A lone phenylalanine, flanked by an arginine and a valine, stands just ahead of the glycine tail of ThiS, a bacterial thiamine biosynthesis protein. ThiS is the target here, and the binder is an antibody Fv. None of these antibodies has been made or assayed, so structures and binding effects alike are predictions.

The target sequence is MIIVVNGKEVETSETGISIMGFINSKGLCPEQVVVEHNGQVVECEQWEQIKLQDNDHLEVLRFVGGG

The starting antibody is VH: QVQLVQSGAELKKPGASVKLSCKASGYIFTDHALSWVKQATGQGLEWIGEIAPRYDLTYYNEKFKGRATLTADKSTSTAYMELRSLRSEDSAVYFCARDEVFEKEVIWGTGTTVTVSS VL: DIQMTQSPSSLSASVGDRVTITCKASDHIDNHLAWYQQKPGQAPRLLISGASKLATGVPSRFSGSGTGKDYTLTISSLQPEDFATYYCQQDRKAPVTFGGGTKVEIK

Folding the sequences together gives this model.
């Protein structure tokens, strides 16, 4: 599956991964980021229910920190 | 080469506003968020908020909500921070910083000194 | 907000000394901690990310450790260029917060 994250293509190993699953796979915590899925900001309470599909667009904003 | 070049020093009176700029180069401006950080003289660092330029998505530290406004101009690759109702406590160096979401790398701007004299 | 308590606020040391700086978070931050170095008139410089990962171009005399709420920056053999102020910073939760800083001065 290929999705677009922050303007760049990202290949995932399986279809059907949730937004929560994707964020966790990147070592990010829900409190660290704001997510926009296909043009809509999505609250972290929705992330487990939203399954990513081929060619989905994510914007992931991480707060500055380096941590 | 990624660079964040900030506007020059500002001298303001209490009650005025200031609008600081941060011009980005060396990367695709809409691919990264920019944060703003305050450092008062001889003090620590305080995060103001950040903006994602692609859709103008903003997030603010509660301490600055209502006084700070973050904007971005995609056509000039420039981020702005406006701070209203200035007080002497707002005298500080203000930095912009670019975060890298998936790599642990932060690029800092050159800093802008704001002096609010009463 | 997660408060970052940094100690000491200042210290004096000689070239070659081992220096340790501690940072305590008011809540668990799961190694989402950075260490910065700052010299007067300059922007902060990232030294350590993820509690223990050296940033690009940072000498191996710098190391970070810790878990949970308690973190340490160590400089194993202080060099002349290491006299600066050091800050810890968490980004586990917004707002991003910094420690109060530790000024390392020449003895």
């Amino acid at each position: 599956m290929i999705i677009v994250v922050n303007g760049k293509e990202v290949e995932t190993s399986e279809t059907g991964i949730s937004i929560m699953g994707f964020i966790n796979s990147k070592g990010l915590c829900p409190e660290q980021v704001v997510v926009e899925h296909n043009g809509q900001v999505v609250e972290c309470e929705q992330w487990e229910q939203i399954k990513l599909q081929d060619n989905d667009h994510l914007e992931v904003l991480r707060f500055v920190g380096g941590g | 080469q990624v660079q964040l070049v900030q506007s020059g020093a500002e001298l303001k009176k209490p009650g005025a506003s200031v609008k600081l700029s941060c011009k980005a180069s060396g990367y695709i401006f809409t691919d990264h968020a920019l944060s703003w950080v305050k450092q008062a003289t001889g003090q620590g660092l305080e995060w103001i908020g950040e903006i994602a330029p692609r859709y103008d998505l903003t997030y603010y530290n509660e301490k600055f909500k209502g006084r700070a406004t973050l904007t971005a101009d995609k056509s000039t690759s420039t981020a702005y921070m406006e701070l209203r109702s200035l007080r002497s406590e707002d005298s500080a160096v203000y930095f912009c910083a670019r975060d890298e979401v998936f790599e642990k790398e932060v690029i800092w701007g050159t800093g802008t000194t704001v002096t609010v004299s009463s | 907000d997660i408060q970052m308590t940094q100690s000491p606020s200042s210290l004096s040391a000689s070239v070659g000394d081992r220096v340790t700086i501690t940072c305590k978070a008011s809540d668990h931050i799961d190694n989402h901690l950075a260490w910065y170095q700052q010299k007067p008139g300059q922007a902060p410089r990232l030294l350590i990310s993820g509690a223990s990962k050296l940033a690009t171009g940072v000498p191996s005399r710098f190391s970070g450790s810790g878990t949970g709420k308690d973190y340490t920056l160590t400089i194993s053999s202080l060099q002349p260029e290491d006299f600066a102020t050091y800050y810890c910073q968490q980004d586990r939760k917004a707002p991003v917060t910094f420690g109060g800083g530790t000024k390392v001065e020449i003895k």

Numbering runs sequentially along each chain and follows no antibody scheme. At the start, heavy CDR-H2 lies against target E59, L61 and F63, CDR-H3 reaches target V5, L28 and V60, and the light chain meets the tail and the loop around target Q32. Each trial mutates the incumbent, the best design so far, and only improvements are carried forward.

## Heavy Y55→R

How does heavy Y55→R change binding? It leaves predicted binding as is. The CDR-H2 tyrosine rests against target E36 and E59. Arginine stays against E59 and forms a salt bridge with E36, while heavy R54 gains a hydrogen bond to the backbone of target N6. The new polar contacts may only compensate for the lost ring.

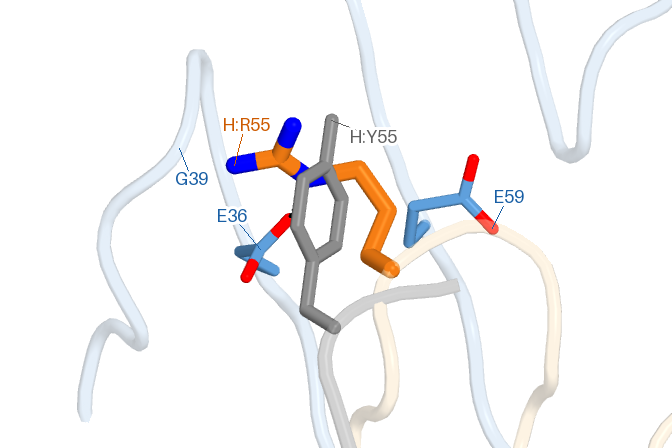
Heavy Y55→R is shown with the old side chain in gray, the new one in orange, and target E36, G39 and E59 in blue. Throughout, dashed lines are the polar contacts of just the one model drawn; the discussion ignores those that don't recur across predictions.

## Heavy H32→Y

Does heavy H32→Y bind better or worse than the incumbent? Neither, as the predictions look about equal. The CDR-H1 histidine has no stable partner on the target, whereas tyrosine hydrogen-bonds to target K8. Heavy E50 also gains a bond to the backbone of target F63, but light Q89 loses touch with target G65.

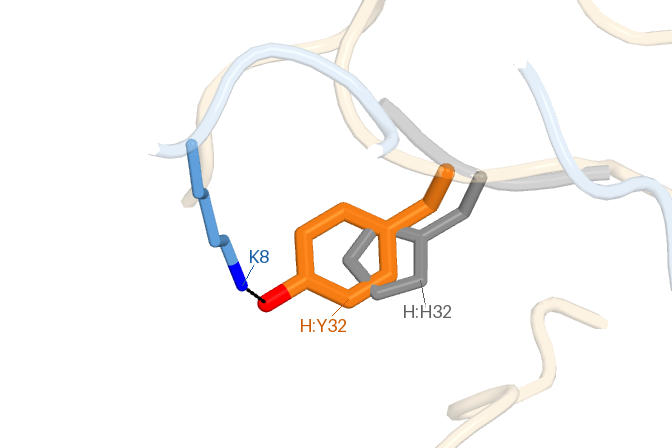
Heavy H32→Y is shown beside target K8.

## Light G50→T

Does light G50→T raise, lower or preserve affinity? It is predicted to preserve it. This CDR-L2 residue trades a backbone-to-backbone hydrogen bond with target G67 for one with G66. Such bonds need no particular side chain, which may explain the even exchange.

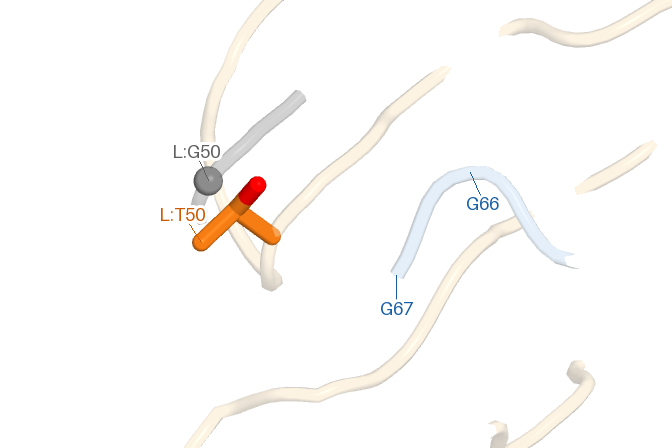
Light G50→T appears with target G66 and G67.

## Heavy Y55→G

What does heavy Y55→G do to binding? Computed binding stays about the same. Removing the side chain gives up contact with target E36 and E59, and heavy E50 parts from target F63. Since both arginine and glycine are tolerated, position 55 seems to contribute little in this pose.

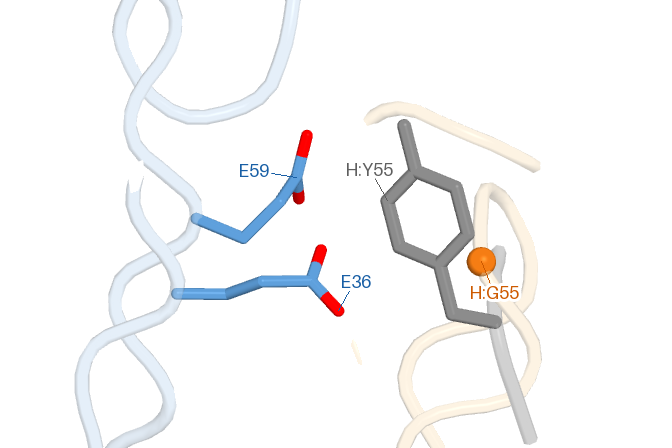
Heavy Y55→G appears with target E36 and E59.

## Light S49→T

Is binding better or worse with light S49→T? It is predicted to be about equal. Either small hydroxyl side chain at this framework position sits against target G66. Heavy D99 picks up a hydrogen bond to the backbone of target G65, without evident benefit.

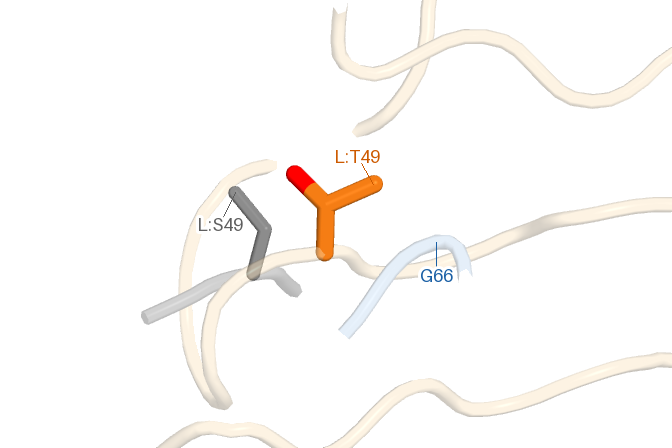
Light S49→T is drawn next to target G66.

## Heavy F102→N

Does heavy F102→N raise, lower or preserve binding? It lowers predicted binding. The CDR-H3 phenylalanine lies against target V5 and K26, and with asparagine the complex cannot be placed reliably. A short polar amide is probably a poor substitute for a ring that can cover valine and the hydrocarbon stem of lysine.

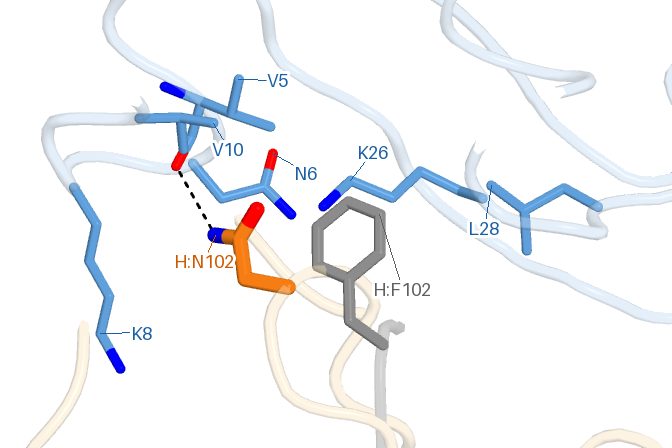
Heavy F102→N is shown among target residues including V5, K26 and L28.

## Heavy K104→R

How does heavy K104→R affect binding? Modelled binding is essentially unchanged. The CDR-H3 lysine sits near target R62, positive beside positive. Arginine adds contact with target R62 and G67 and a hydrogen bond to the G67 backbone, but the like charges remain close and may limit any gain.

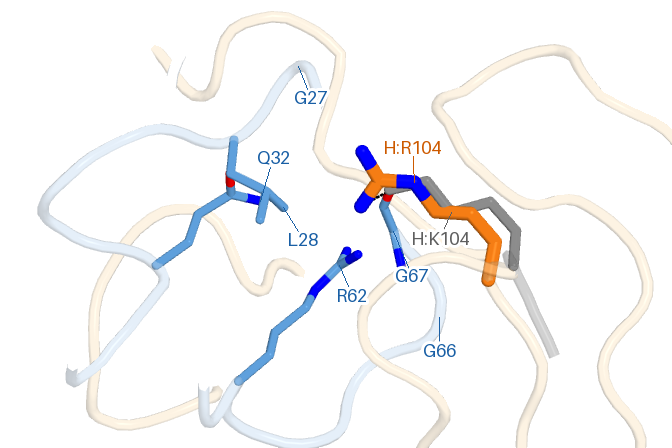
Heavy K104→R is shown with target residues including R62, G66 and G67.

## Heavy F102→T

Does heavy F102→T leave the antibody binding better or worse? Worse, by prediction. Threonine replaces the ring that meets target V5 and K26, and again no dependable arrangement emerges. Two small polar replacements now suggest that this patch needs hydrophobic bulk.

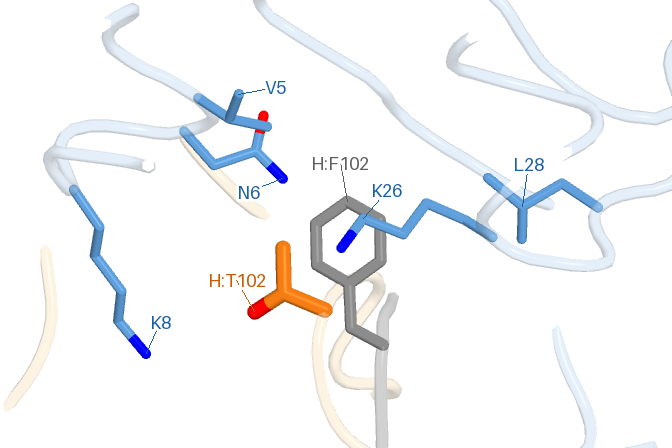
Heavy F102→T appears with target V5, N6, K8, K26 and L28.

## Heavy T58→I

Does heavy T58→I raise, lower or preserve affinity? It raises predicted affinity greatly, and the variant becomes the incumbent. The CDR-H2 threonine has no lasting target contact, and isoleucine only grazes target F63, but the antibody shifts on the target.

Heavy E50 now lies against target V64 and hydrogen-bonds to its backbone, while heavy S35 leaves that valine. Target E59 loses its salt bridge with heavy R54 and its contact with heavy Y55, ending up near the like-charged heavy D31. The isoleucine's own contact cannot explain so large a gain, so it probably acts by favoring the new pose.

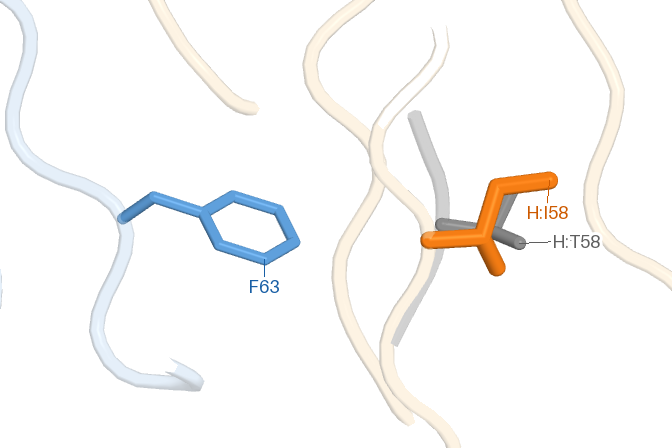
Heavy T58→I is shown near target F63, with the old binder laid onto the new pose.

## Heavy Y59→L

What happens to binding with heavy Y59→L? Predicted binding erodes. In the shifted pose, this CDR-H2 tyrosine spans target F63 and G65, while leucine reaches only F63. Heavy E50 loses its hydrogen bond to the G65 backbone, and heavy F102 draws away from target F22 and V60. The broad ring may help hold the tail in place.

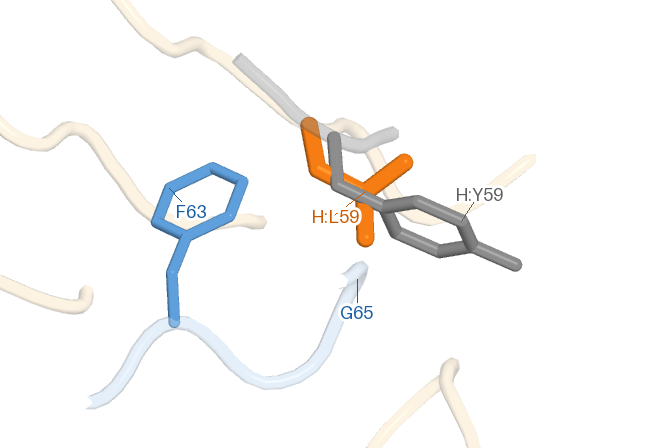
Heavy Y59→L is drawn with target F63 and G65.

## Light D91→T

Is light D91→T better or worse than the incumbent? Neither, with computed binding about level. In CDR-L3, the salt bridge to target R62 becomes a hydrogen bond, and the residue's backbone bonds to target Q32 and R62 survive, which may be enough. Heavy F102 loses contact with target F22, L28 and V60 at no apparent cost.

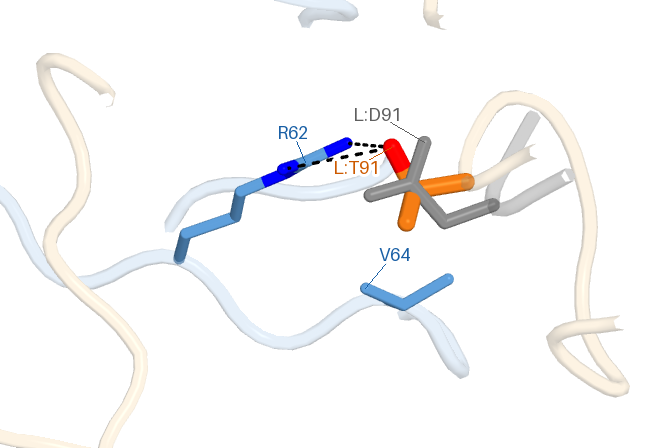
Light D91→T appears beside target R62 and V64.

## Heavy A52→G

Does heavy A52→G strengthen, weaken or preserve binding? It is predicted to weaken it severely. The CDR-H2 alanine nestles against target L61 and F63, whereas glycine only skims L61. The pose moves, and heavy E50 loses its hold on target V64 and G65. Starting contacts return, including heavy S35 with target V64 and heavy W47 with target F63. The methyl group, or alanine's stiffer backbone, likely supports the incumbent's pose.

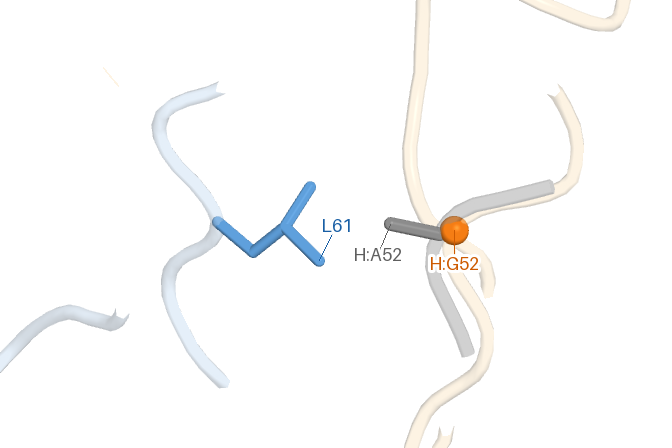
Heavy A52→G is shown by target L61, with the old binder superimposed on the new pose.

## Light K93→Q

How does light K93→Q alter binding? It leaves expected binding where it is. Lysine and glutamine both merely brush target Q32 and V64, so the charge at this CDR-L3 position appears to matter little.

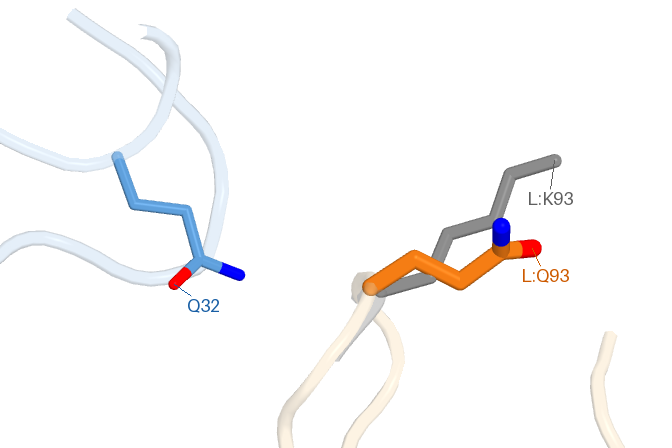
Light K93→Q is drawn beside target Q32.

## Heavy R54→Y

Does the antibody bind better or worse with heavy R54→Y? Far worse, by prediction. In the incumbent, this CDR-H2 arginine forms a salt bridge with target E36, which neutral tyrosine cannot replace. The lost charge pair is a plausible cause, though the variant's structure is too uncertain to confirm it.

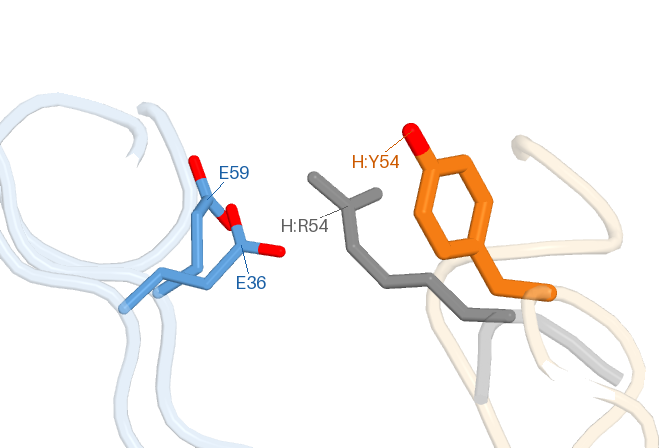
Heavy R54→Y appears with target E36 and E59, the variant laid onto the earlier design's pose.

## Light V96→P

Does light V96→P raise, lower or preserve binding? It lowers modelled binding sharply. The CDR-L3 valine touches target V64, but proline meets F63 instead as the pose changes. Heavy E50 comes away from both residues, while heavy W47 returns to target F63 and heavy R54 to target E59. As with heavy A52→G, the antibody seems to slip back toward its starting arrangement.

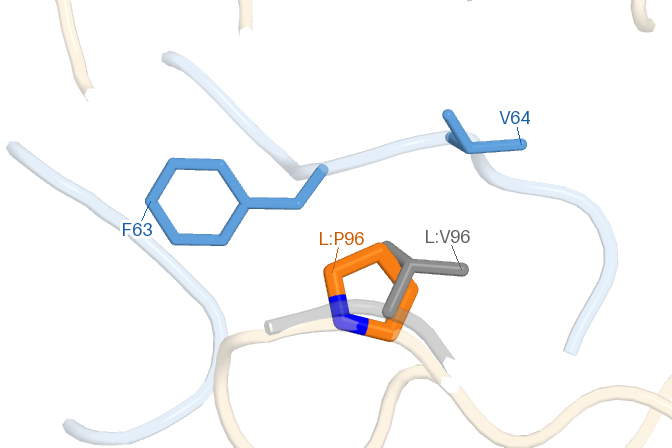
Light V96→P is shown with target F63 and V64, the old binder overlaid on the new pose.

## Heavy D31→R

What does heavy D31→R do to binding? It boosts predicted binding and joins heavy T58→I in a new incumbent. The CDR-H1 aspartate places a negative charge near target E59. Arginine forms a salt bridge there, leans against target N6 and hydrogen-bonds to its backbone. Turning repulsion into attraction probably helps, even though heavy K104 comes close to target R62 again.

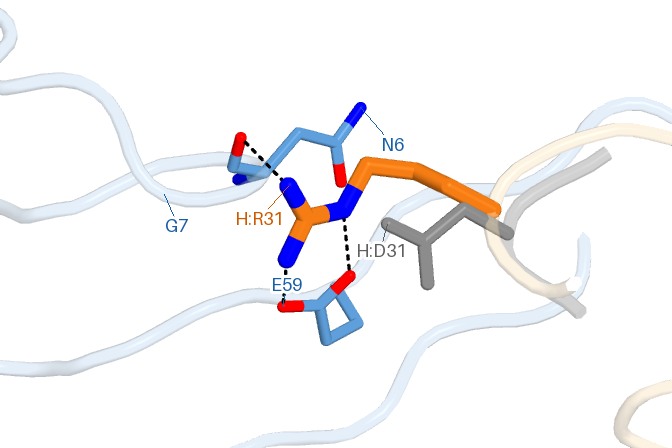
Heavy D31→R appears with target N6, G7 and E59.

## Light D91→L

Does light D91→L bind better or worse than the incumbent? Neither, as the predictions are about even. Leucine keeps the backbone hydrogen bond to target Q32 but gives up all of aspartate's contacts with target R62. Heavy E103 takes over the salt bridge and heavy K104 moves away from R62, which may compensate. Heavy F102 also loses target V60.

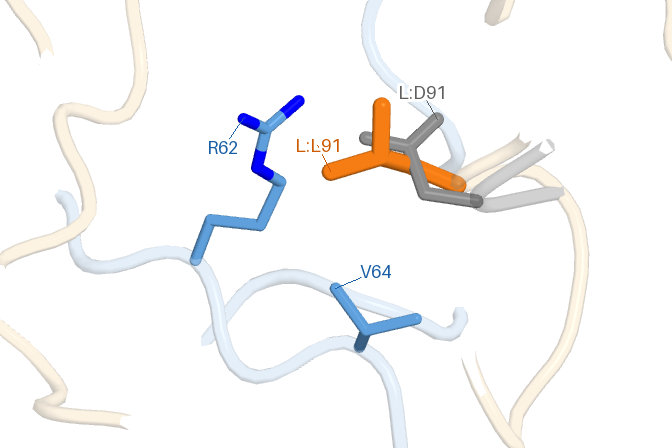
Light D91→L is drawn with target R62 and V64.

## Heavy R31→S

Does heavy R31→S raise, lower or preserve affinity? It lowers computed affinity. Serine makes only glancing contact with target E59 and L61, giving up the E59 salt bridge and the contacts with target N6. Heavy K104 no longer crowds target R62, yet the variant still falls behind. Arginine therefore seems to offer more than the removal of an acid, most likely through its reach and charge.

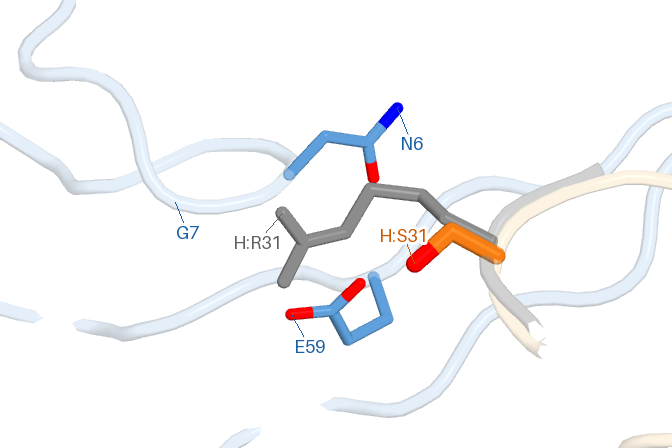
Heavy R31→S appears with target N6, G7 and E59.

## The resulting design

Which design comes out best? The one carrying heavy T58→I and heavy D31→R, which has a confidently modelled interface and is predicted to bind far better than the start.

Its sequence is VH: QVQLVQSGAELKKPGASVKLSCKASGYIFTRHALSWVKQATGQGLEWIGEIAPRYDLIYYNEKFKGRATLTADKSTSTAYMELRSLRSEDSAVYFCARDEVFEKEVIWGTGTTVTVSS VL: DIQMTQSPSSLSASVGDRVTITCKASDHIDNHLAWYQQKPGQAPRLLISGASKLATGVPSRFSGSGTGKDYTLTISSLQPEDFATYYCQQDRKAPVTFGGGTKVEIK

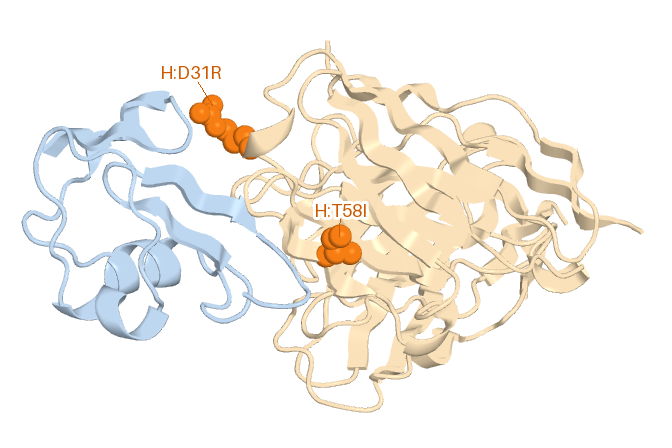
The whole final complex shows the target in pale blue, the binder in pale orange, and the side chains that differ from the start as orange spheres.

## What ThiS wants from a binder

What do the predictions favor? First comes the pose reached with isoleucine at heavy 58. There, a small alanine at heavy 52 fits against target L61 and F63, an aromatic ring at heavy 59 covers target F63 and G65, and valine at light 96 meets target V64. Heavy E50 bonds to the tail's backbone, although no trial isolates its role.

The predictions also favor long positive side chains facing the target's acids, with arginine at heavy 31 for E59 and at heavy 54 for E36. A large hydrophobic residue at heavy 102 suits the patch around target V5 and K26.

They argue against small polar residues at heavy 102, aspartate or serine at heavy 31, glycine at heavy 52, tyrosine at heavy 54, leucine at heavy 59 and proline at light 96. Light 91 and 93 look tolerant, as does heavy 55, though it is varied only in the starting pose. Extra hydrogen bonds alone bring little predicted benefit, so the priorities are to preserve the fit around target F63 and V64 and to complement the neighboring acids.